Researcher: The target is the thiosulfate sulfurtransferase PspE from the Chryseobacterium group. The site mixes small hydrophobic patches with charged side chains and exposed backbone, so a nanobody has to cover the former without stranding polar groups away from water.

The target sequence is: MRVKVNALILISVFALSSCKTQVLPENTVQTDIKQVVNSADVVLVDVRIPEQYAEATAKDAVNIPLAELSNNIDSLKGKKVVVFCNKGIQADQAVEILKKKGVDVYDGTTWKNVKAIQEEK

The starting nanobody is: EVQLVESGGGVVQPGGSLRLSCAASGFALSNYAMYWYRQAAGIERELIASINNLGFTVYADSVKGRFTISRDNSENTMYLQMNSLRAEDTGLYYCVKVGQPPSDPDSDKLEKHWGQGTLVTVSS

In silico complex, binder last:
């Protein structure tokens, strides 16, 4: 009766459960503008000329005309910033300027859009 | 009640300097956009300088580099430092508060509250 040869190779790694993470991208361009506009720490920036701002704007908005944005970008760093104008074109330009300088900026398109968002609360 | 009282106007020679003051009461000046307008005789009021509640300033091209708007929040006072004055700077200078109506703080329409004006005359 022959003695049993034990070649014991223990490879006991059971399969890892692969679940795809449910991590939502925190920095997506689809960030809900409604949530940002209503945030307590937001800075709402109307980039129109002062005469247009003085007639009507979104609640608590400040006026920093597009031509003046580059002069004081440092005061906007570290804040959530929403920019807007009359038709969205100047707001798109403002977003490009501020993003290149590291500002956490969001496109609000128009002052009427931002005001409408404020009124939905 | 909102009140704005301008002072510091006067007669000055071309190239001279003046400092206008706007004492505010009934509100915190730092919470609003504040404007300087001027009105020469027979002309519509012209917006010449603004300061927002974050301290950002904007100037009309006609005064840029010569005028400086500022504020002192502890005194609730806005200033306009006017240097290198010219004859065309002659006029009534108004301090203006821009904000929502007191009766409708959620309005999208803003109101202007005007001071009485202070006269600046630049003449030789």
């Amino acid at each position: 009766m022959r003695v049993k040869v034990n070649a014991l190779i223990l490879i006991s790694v059971f399969a890892l459960s692969s679940c795809k993470t449910q991590v939502l991208p925190e920095n997506t361009v689809q960030t809900d503008i409604k949530q940002v506009v209503n945030s307590a720490d937001v800075v709402l920036v109307d980039v129109r000329i002062p005469e247009q701002y003085a007639e009507a704007t979104a609640k608590d908005a400040v006026n920093i005309p597009l031509a003046e944005l580059s002069n004081n970008i440092d005061s906007l760093k570290g804040k959530k910033v929403v920019v807007f104008c009359n038709k969205g074109i100047q707001a798109d330009q403002a977003v490009e300027i501020l993003k290149k300088k590291g500002v956490d900026v969001y496109d609000g398109t128009t002052w009427k859009n931002v005001k409408a968002i404020q009124e939905e609360k | 009640e909102v009140q704005l009282v301008e002072s510091g106007g006067g007669v000055v020679q071309p190239g001279g300097s003046l400092r206008l003051s706007c004492a505010a009461s009934g509100f915190a000046l730092s919470n609003y956009a504040m404007y300087w307008y001027r009105q020469a005789a027979g002309i519509e009021r012209e917006l010449i300088a603004s300061i927002n509640n974050l301290g950002f300033t904007v100037y009309a091209d006609s005064v840029k580099g010569r005028f400086t708007i500022s504020r002192d929040n502890s005194e609730n006072t806005m200033y306009l430092q006017m240097n290198s004055l010219r004859a065309e700077d002659t006029g009534l200078y108004y301090c203006v508060k821009v904000g929502q109506p007191p009766s409708d703080p959620d309005s999208d329409k803003l109101e202007k509250h005007w001071g009485q004006g202070t006269l600046v005359t630049v003449s030789s």

Modeller: All structures here, and all judgements of whether binding rises, falls or holds, are computed rather than measured. Numbering runs sequentially along each chain, with no antibody scheme. Each design is compared with the parent sequence, meaning the best one so far.

Researcher: Does F56W with Q100R improve binding, or is the pair a liability?

Modeller: It improves predicted binding. In CDR2, F56 rests against target I64, N72 and S75, while the larger tryptophan trades S75 for hydrophobic L69 and L76. In CDR3, Q100 only grazes a target loop, whereas arginine hydrogen-bonds to that loop's backbone at T57 and A58 and lies along K59, despite the like charge of target K115 nearby. Either substitution could be responsible, and both carry forward.

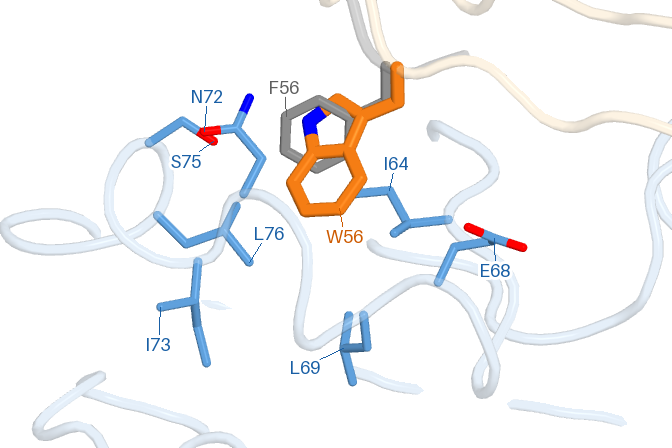
F56W is shown near target I64, L69, N72 and L76, with the old side chain gray, the new one orange and target residues blue. Each close-up shows one of several predicted models, with close polar atoms joined by dashes; only those that persist from model to model count as bonds in the text.

Researcher: Imagine the parent sequence with only S50T and W56V added. How does its affinity compare?

Modeller: Its predicted affinity is higher. In CDR2, threonine's extra methyl group turns a glancing contact with target P50 into packing. Valine keeps target I64 and N72 but gives up L69 and L76, so a large ring seems dispensable there. Binder R100 also no longer sits close to target K115 in this model. Both substitutions are kept, with their shares of the gain unknown.

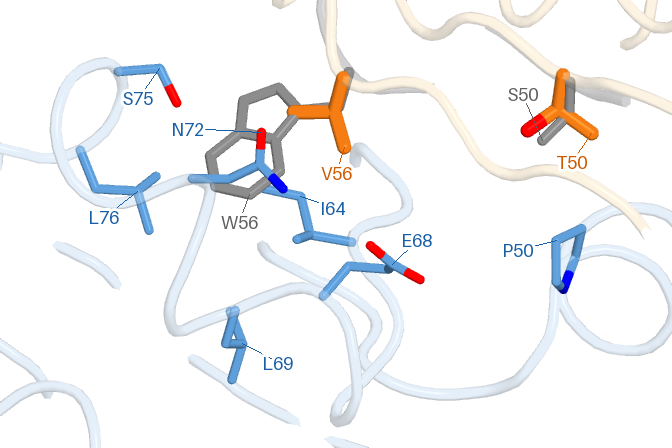
W56V and S50T are shown with target P50, I64 and N72.

Researcher: Is Y35W with T50W a gain or a loss?

Modeller: A predicted loss, so the parent sequence stands. In CDR1, W35 still covers target P50 and A54 but lacks tyrosine's hydrogen bond to the P50 backbone. Binder W50 reaches target P50 and P65, while binder V58 leaves those prolines for E68 and framework L47 loses target E51. Two bulky rings may crowd this patch, despite a new backbone bond from binder L110 to target A54.

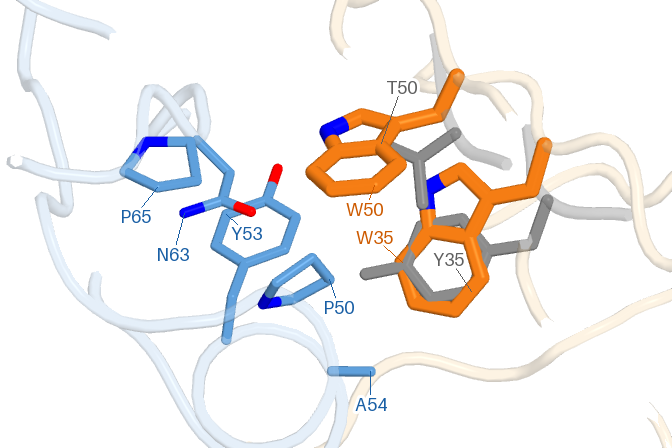
Y35W and T50W are shown around target P50, A54 and P65.

Researcher: Do P105S and K109P compromise recognition of the target?

Modeller: Yes, severely, in the prediction. In CDR3, P105 only brushes target K59, and K109 brushes target E55 and A56. Neither replacement holds a contact, and the pose shifts. Target K59 loses its packing with binder R100 and its salt bridge with binder D106, and binder D108 loses its backbone bond to target T57. Proline restricts the backbone, so removing one and adding another plausibly reshapes the loop.

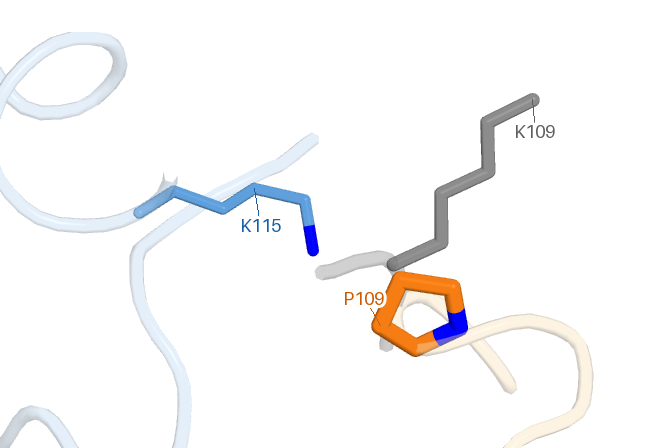
K109P is shown with target K115, the old binder overlaid on the new pose.

Researcher: Explain what D106L and L110D do to binding.

Modeller: They greatly impair modelled binding. In CDR3, D106 forms a salt bridge with target K59 and a backbone hydrogen bond to K115. Binder L110 nestles against target Y53, A54 and T57 and pairs backbones with E55. The variant has no reliable placement, so I can only infer the costs: leucine cannot pair with a charge, and aspartate is expensive to bury.

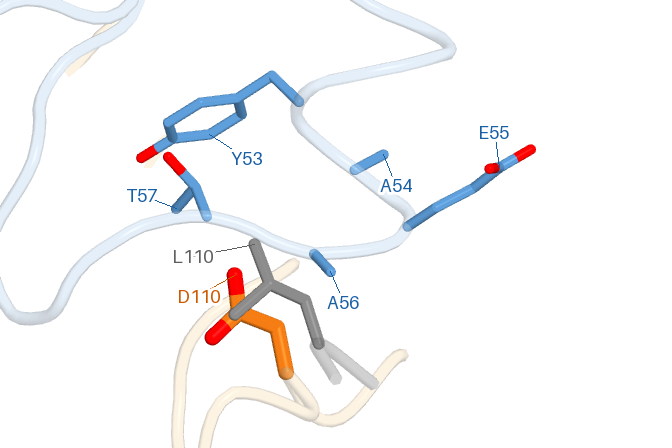
L110D is overlaid on the earlier pose beside target Y53, A54 and T57.

Researcher: Help me understand how Y35T with R100D affects recognition.

Modeller: Predicted recognition suffers badly, and the binder sits differently. Binder Y35 covers target P50 and A54 and bonds to the P50 backbone, but the shorter threonine merely skims target Y53. Binder R100 lies against target K59 in the parent sequence, whereas aspartate finds no lasting partner. CDR1 and CDR3 lose contacts together, so the blame cannot be divided.

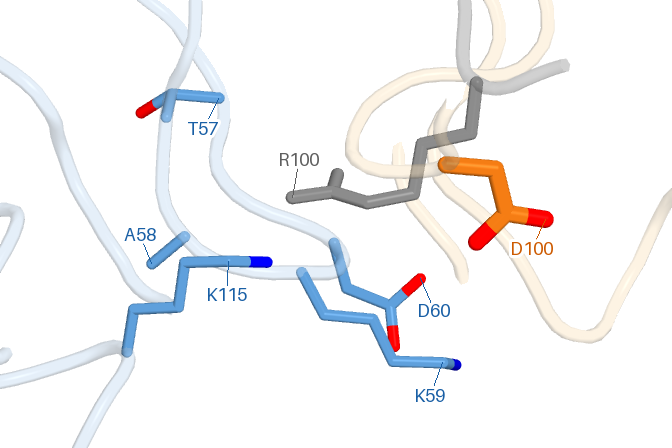
R100D is shown with target T57, A58, K59, D60 and K115.

Researcher: Are R100S and S107A an improvement or a liability?

Modeller: A serious liability for computed binding. Serine is probably too short to reproduce the packing of binder R100 on target K59. Alanine removes the hydroxyl of S107, a CDR3 residue that hardly meets target K115. No trustworthy pose emerges, so the new contacts are unknown.

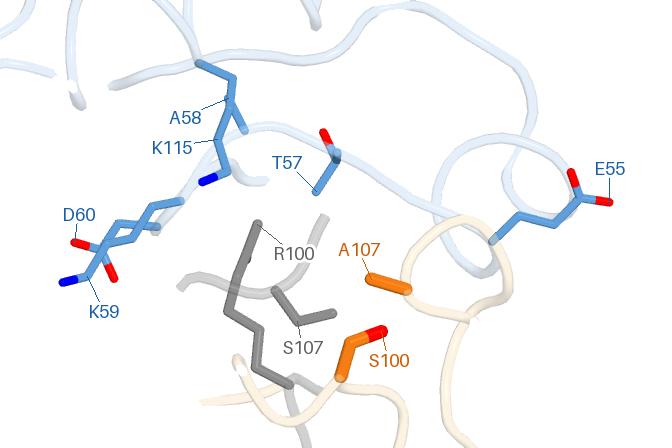
R100S and S107A are overlaid on the earlier pose near target T57, K59 and K115.

Researcher: Suppose the only difference from the parent sequence is N53R. How does affinity compare?

Modeller: It is predicted to be higher. In CDR2, N53 scarcely reaches target V62. Arginine packs against that valine and hydrogen-bonds to the backbone of target D60. Its long hydrocarbon stem and donor-rich tip seem well matched to a hydrophobic residue beside exposed backbone. This substitution earns the credit alone and joins the parent sequence.

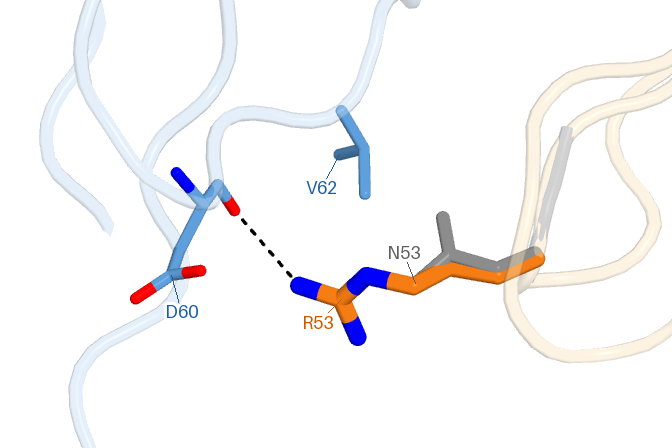
N53R is shown beside target D60 and V62.

Researcher: In your view, is P105S with K109L a gain or a loss?

Modeller: A large loss, going by the prediction. The light contacts of binder P105 with target K59, and of binder K109 with target E55 and A56, disappear, and the pose changes. Such marginal contacts hardly explain so large an effect. A change in CDR3 shape is possible, even with no proline introduced.

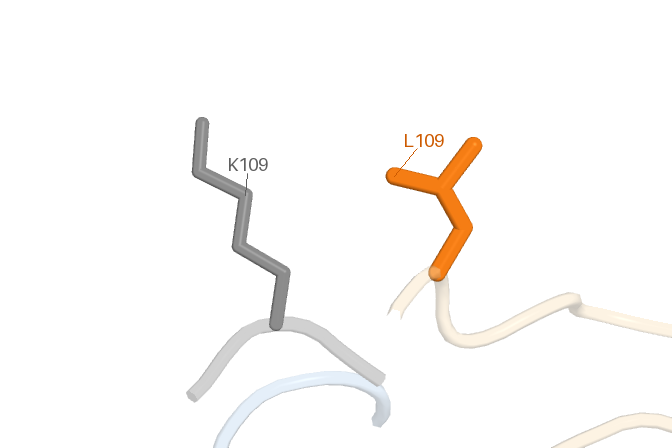
K109L is shown with the old binder overlaid on the new pose and no target residue near enough to draw.

Researcher: Does R100D by itself compromise recognition?

Modeller: Yes, modelled recognition is heavily compromised. In the current parent sequence, R100 bonds to the backbone of target T57 and A58 and lies along K59, with K115 close again. Aspartate holds none of these contacts. Binder D106 also loses target K59 and K115, and binder D108 loses its bond to T57, although binder L110 gains target A56. A negative charge might look attractive near two lysines, but reach and hydrogen-bond donation apparently matter more.

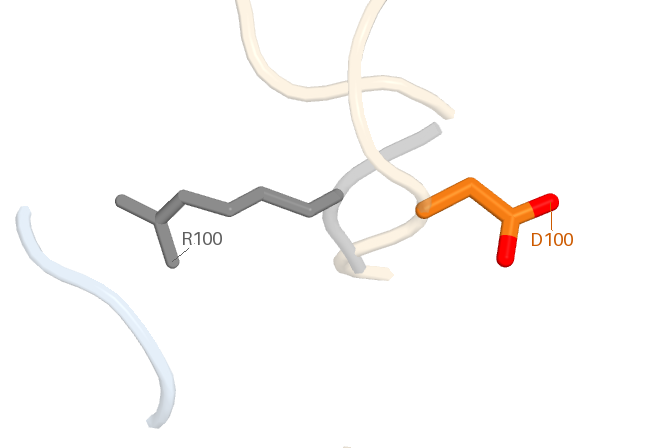
R100D is shown with the old binder superposed on the new pose and no target residue within drawing range.

Researcher: What do K109P and K112T do to binding?

Modeller: They are expected to impair it sharply. Both lysines lie in CDR3, with K109 grazing target E55 and A56 and K112 grazing target A54. The variant cannot be placed with confidence. Proline may distort the loop, or the lost positive charges may matter, but the contacts do not settle it.

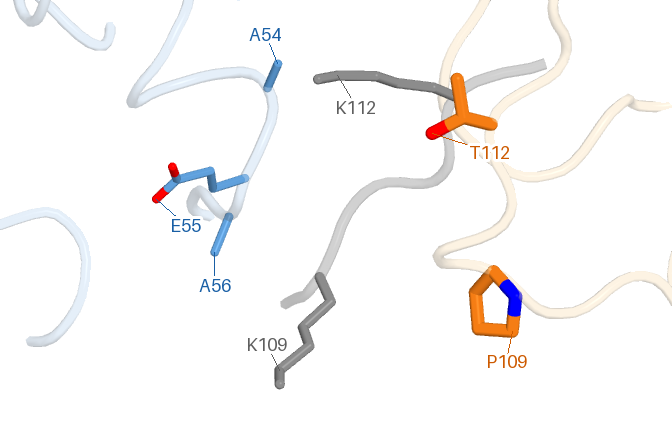
K112T and K109P are overlaid on the earlier pose near target A54, E55 and A56.

Researcher: How well does the binder recognise the target with S30R and K109L?

Modeller: Far less well, by prediction. Position 30 in CDR1 makes no stable contact as either serine or arginine. Leucine at 109 loses only the lysine's faint touch on target E55 and A56, which leaves the drop unexplained. Both designs containing K109L fare badly, casting suspicion on it, though neither isolates it.

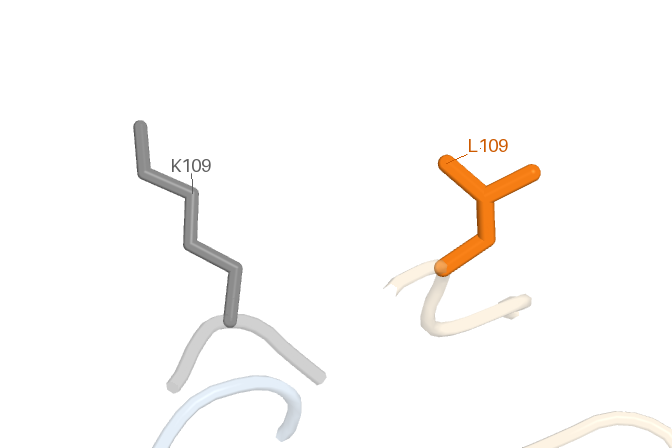
K109L appears with the old binder laid over the new pose and no target residue close enough to show.

Researcher: Do L54A and L110H help binding or hinder it?

Modeller: They strongly hinder predicted binding, and the pose changes. In CDR2, L54 leans on target V62, while alanine meets D60 instead. Histidine at 110 leaves the patch of target Y53, A54 and T57 and loses the backbone bond to E55, lying against E51 and E55. Both leucines plausibly help seat the binder through hydrophobic contact, which a tiny or more polar residue supplies poorly.

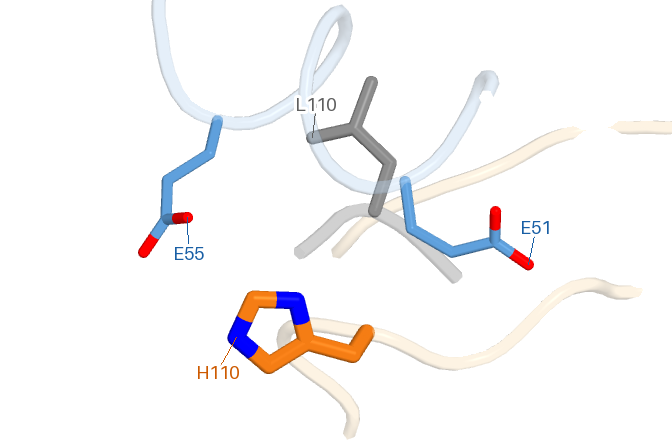
L110H is shown with target E51 and E55, the old binder overlaid on the new pose.

Researcher: Picture the parent sequence with T50V and L54H. Where does its affinity fall?

Modeller: Far lower, as computed. In the parent sequence, T50 contacts target P50 and L54 contacts target V62, but the variant yields no dependable pose. Valine keeps threonine's shape without its hydroxyl, while histidine brings a polar ring to a hydrophobic contact. The latter looks more disruptive, though that is only a chemical inference.

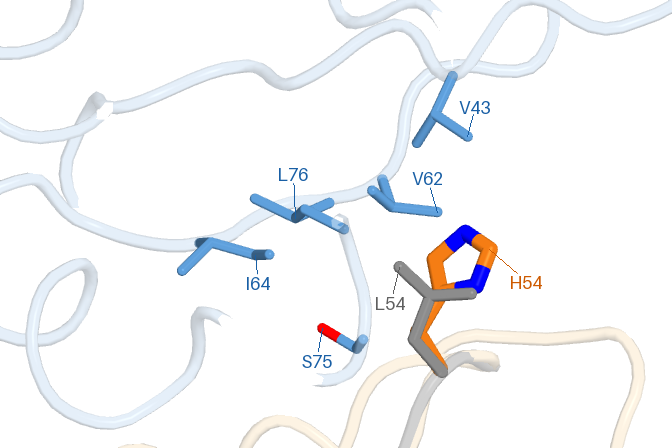
L54H is overlaid on the earlier pose among target V43, V62, I64 and L76.

Researcher: Would you call N52D with L110Y a gain or a loss?

Modeller: A large predicted loss. In CDR2, N52 hydrogen-bonds to the backbone of target N63, whereas aspartate only skims V62 and N63, perhaps because it lacks the amide donor. Tyrosine at 110 keeps target A54 and T57 but loses Y53 and the backbone pairing with E55, suggesting that the ring fits less well than leucine.

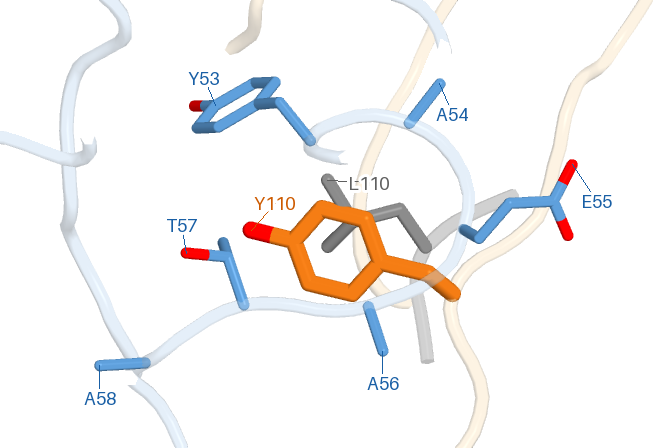
L110Y is shown with target Y53, A54, E55 and T57.

Researcher: Do A28T and K109I compromise recognition?

Modeller: No, predicted recognition is about the same, and the parent sequence stays. Position 28 in CDR1 has no persistent contact before or after, and isoleucine brushes target E55 and A56 just as lysine does. A positive charge at binder position 109 therefore seems unnecessary. The contacts do not reveal why this design holds up when those with leucine there do not.

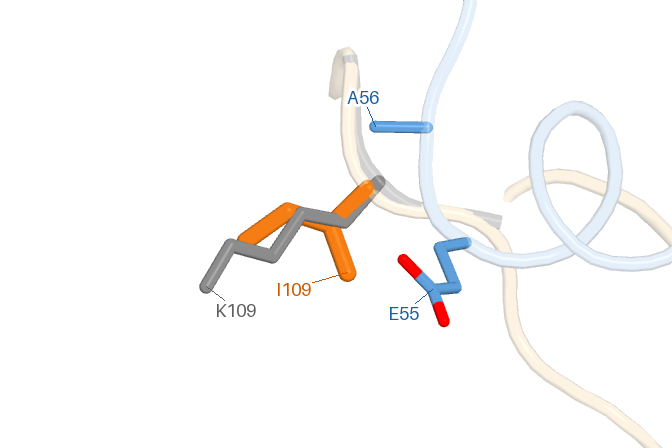
K109I is shown beside target E55 and A56.

Researcher: Which design is best overall?

Modeller: The one carrying S50T, N53R, F56V and Q100R. Its predicted binding ranks far above the start, and its interface is modelled confidently.

Its sequence is: EVQLVESGGGVVQPGGSLRLSCAASGFALSNYAMYWYRQAAGIERELIATINRLGVTVYADSVKGRFTISRDNSENTMYLQMNSLRAEDTGLYYCVKVGRPPSDPDSDKLEKHWGQGTLVTVSS

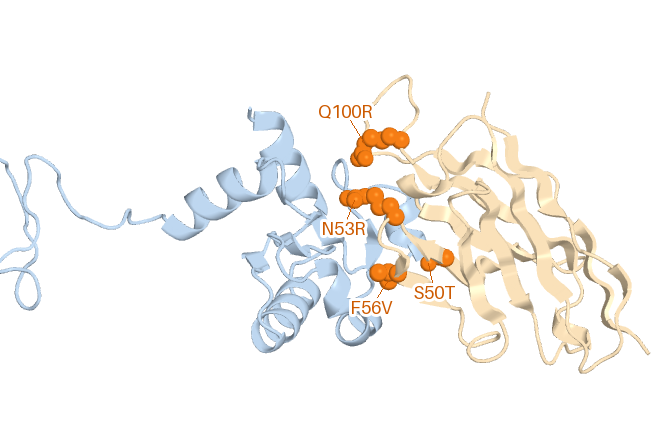
The whole final complex shows the target in pale blue and the binder in pale orange, with side chains that differ from the start as orange spheres.

Researcher: What does this target want from a binder?

Modeller: The predictions favor long hydrogen-bond donors facing the backbone of the target loop from T57 to D60. Arginines at binder positions 53 and 100 have the clearest support, since each is examined by a single substitution. In CDR3, acidic D106 pairs with target K59, while D108 and L110 bond backbone to backbone with the target. Binder Y35 and N52 add side-chain bonds to the backbone at target P50 and N63.

For packing, they favor moderate size: binder L110 against target Y53, A54 and T57, binder L54 on target V62, binder V56 on target I64, and binder L47, T50 and V58 around target P50.

They disfavor aspartate at binder position 100. With less certainty, because the substitutions come in pairs, they also disfavor tryptophans at 35 and 50 together, replacing either leucine at 54 or 110, giving up N52, P105 or D106, and proline or leucine at 109. Even CDR3 residues that hardly meet the target deserve caution, as they may hold the contacting ones in place.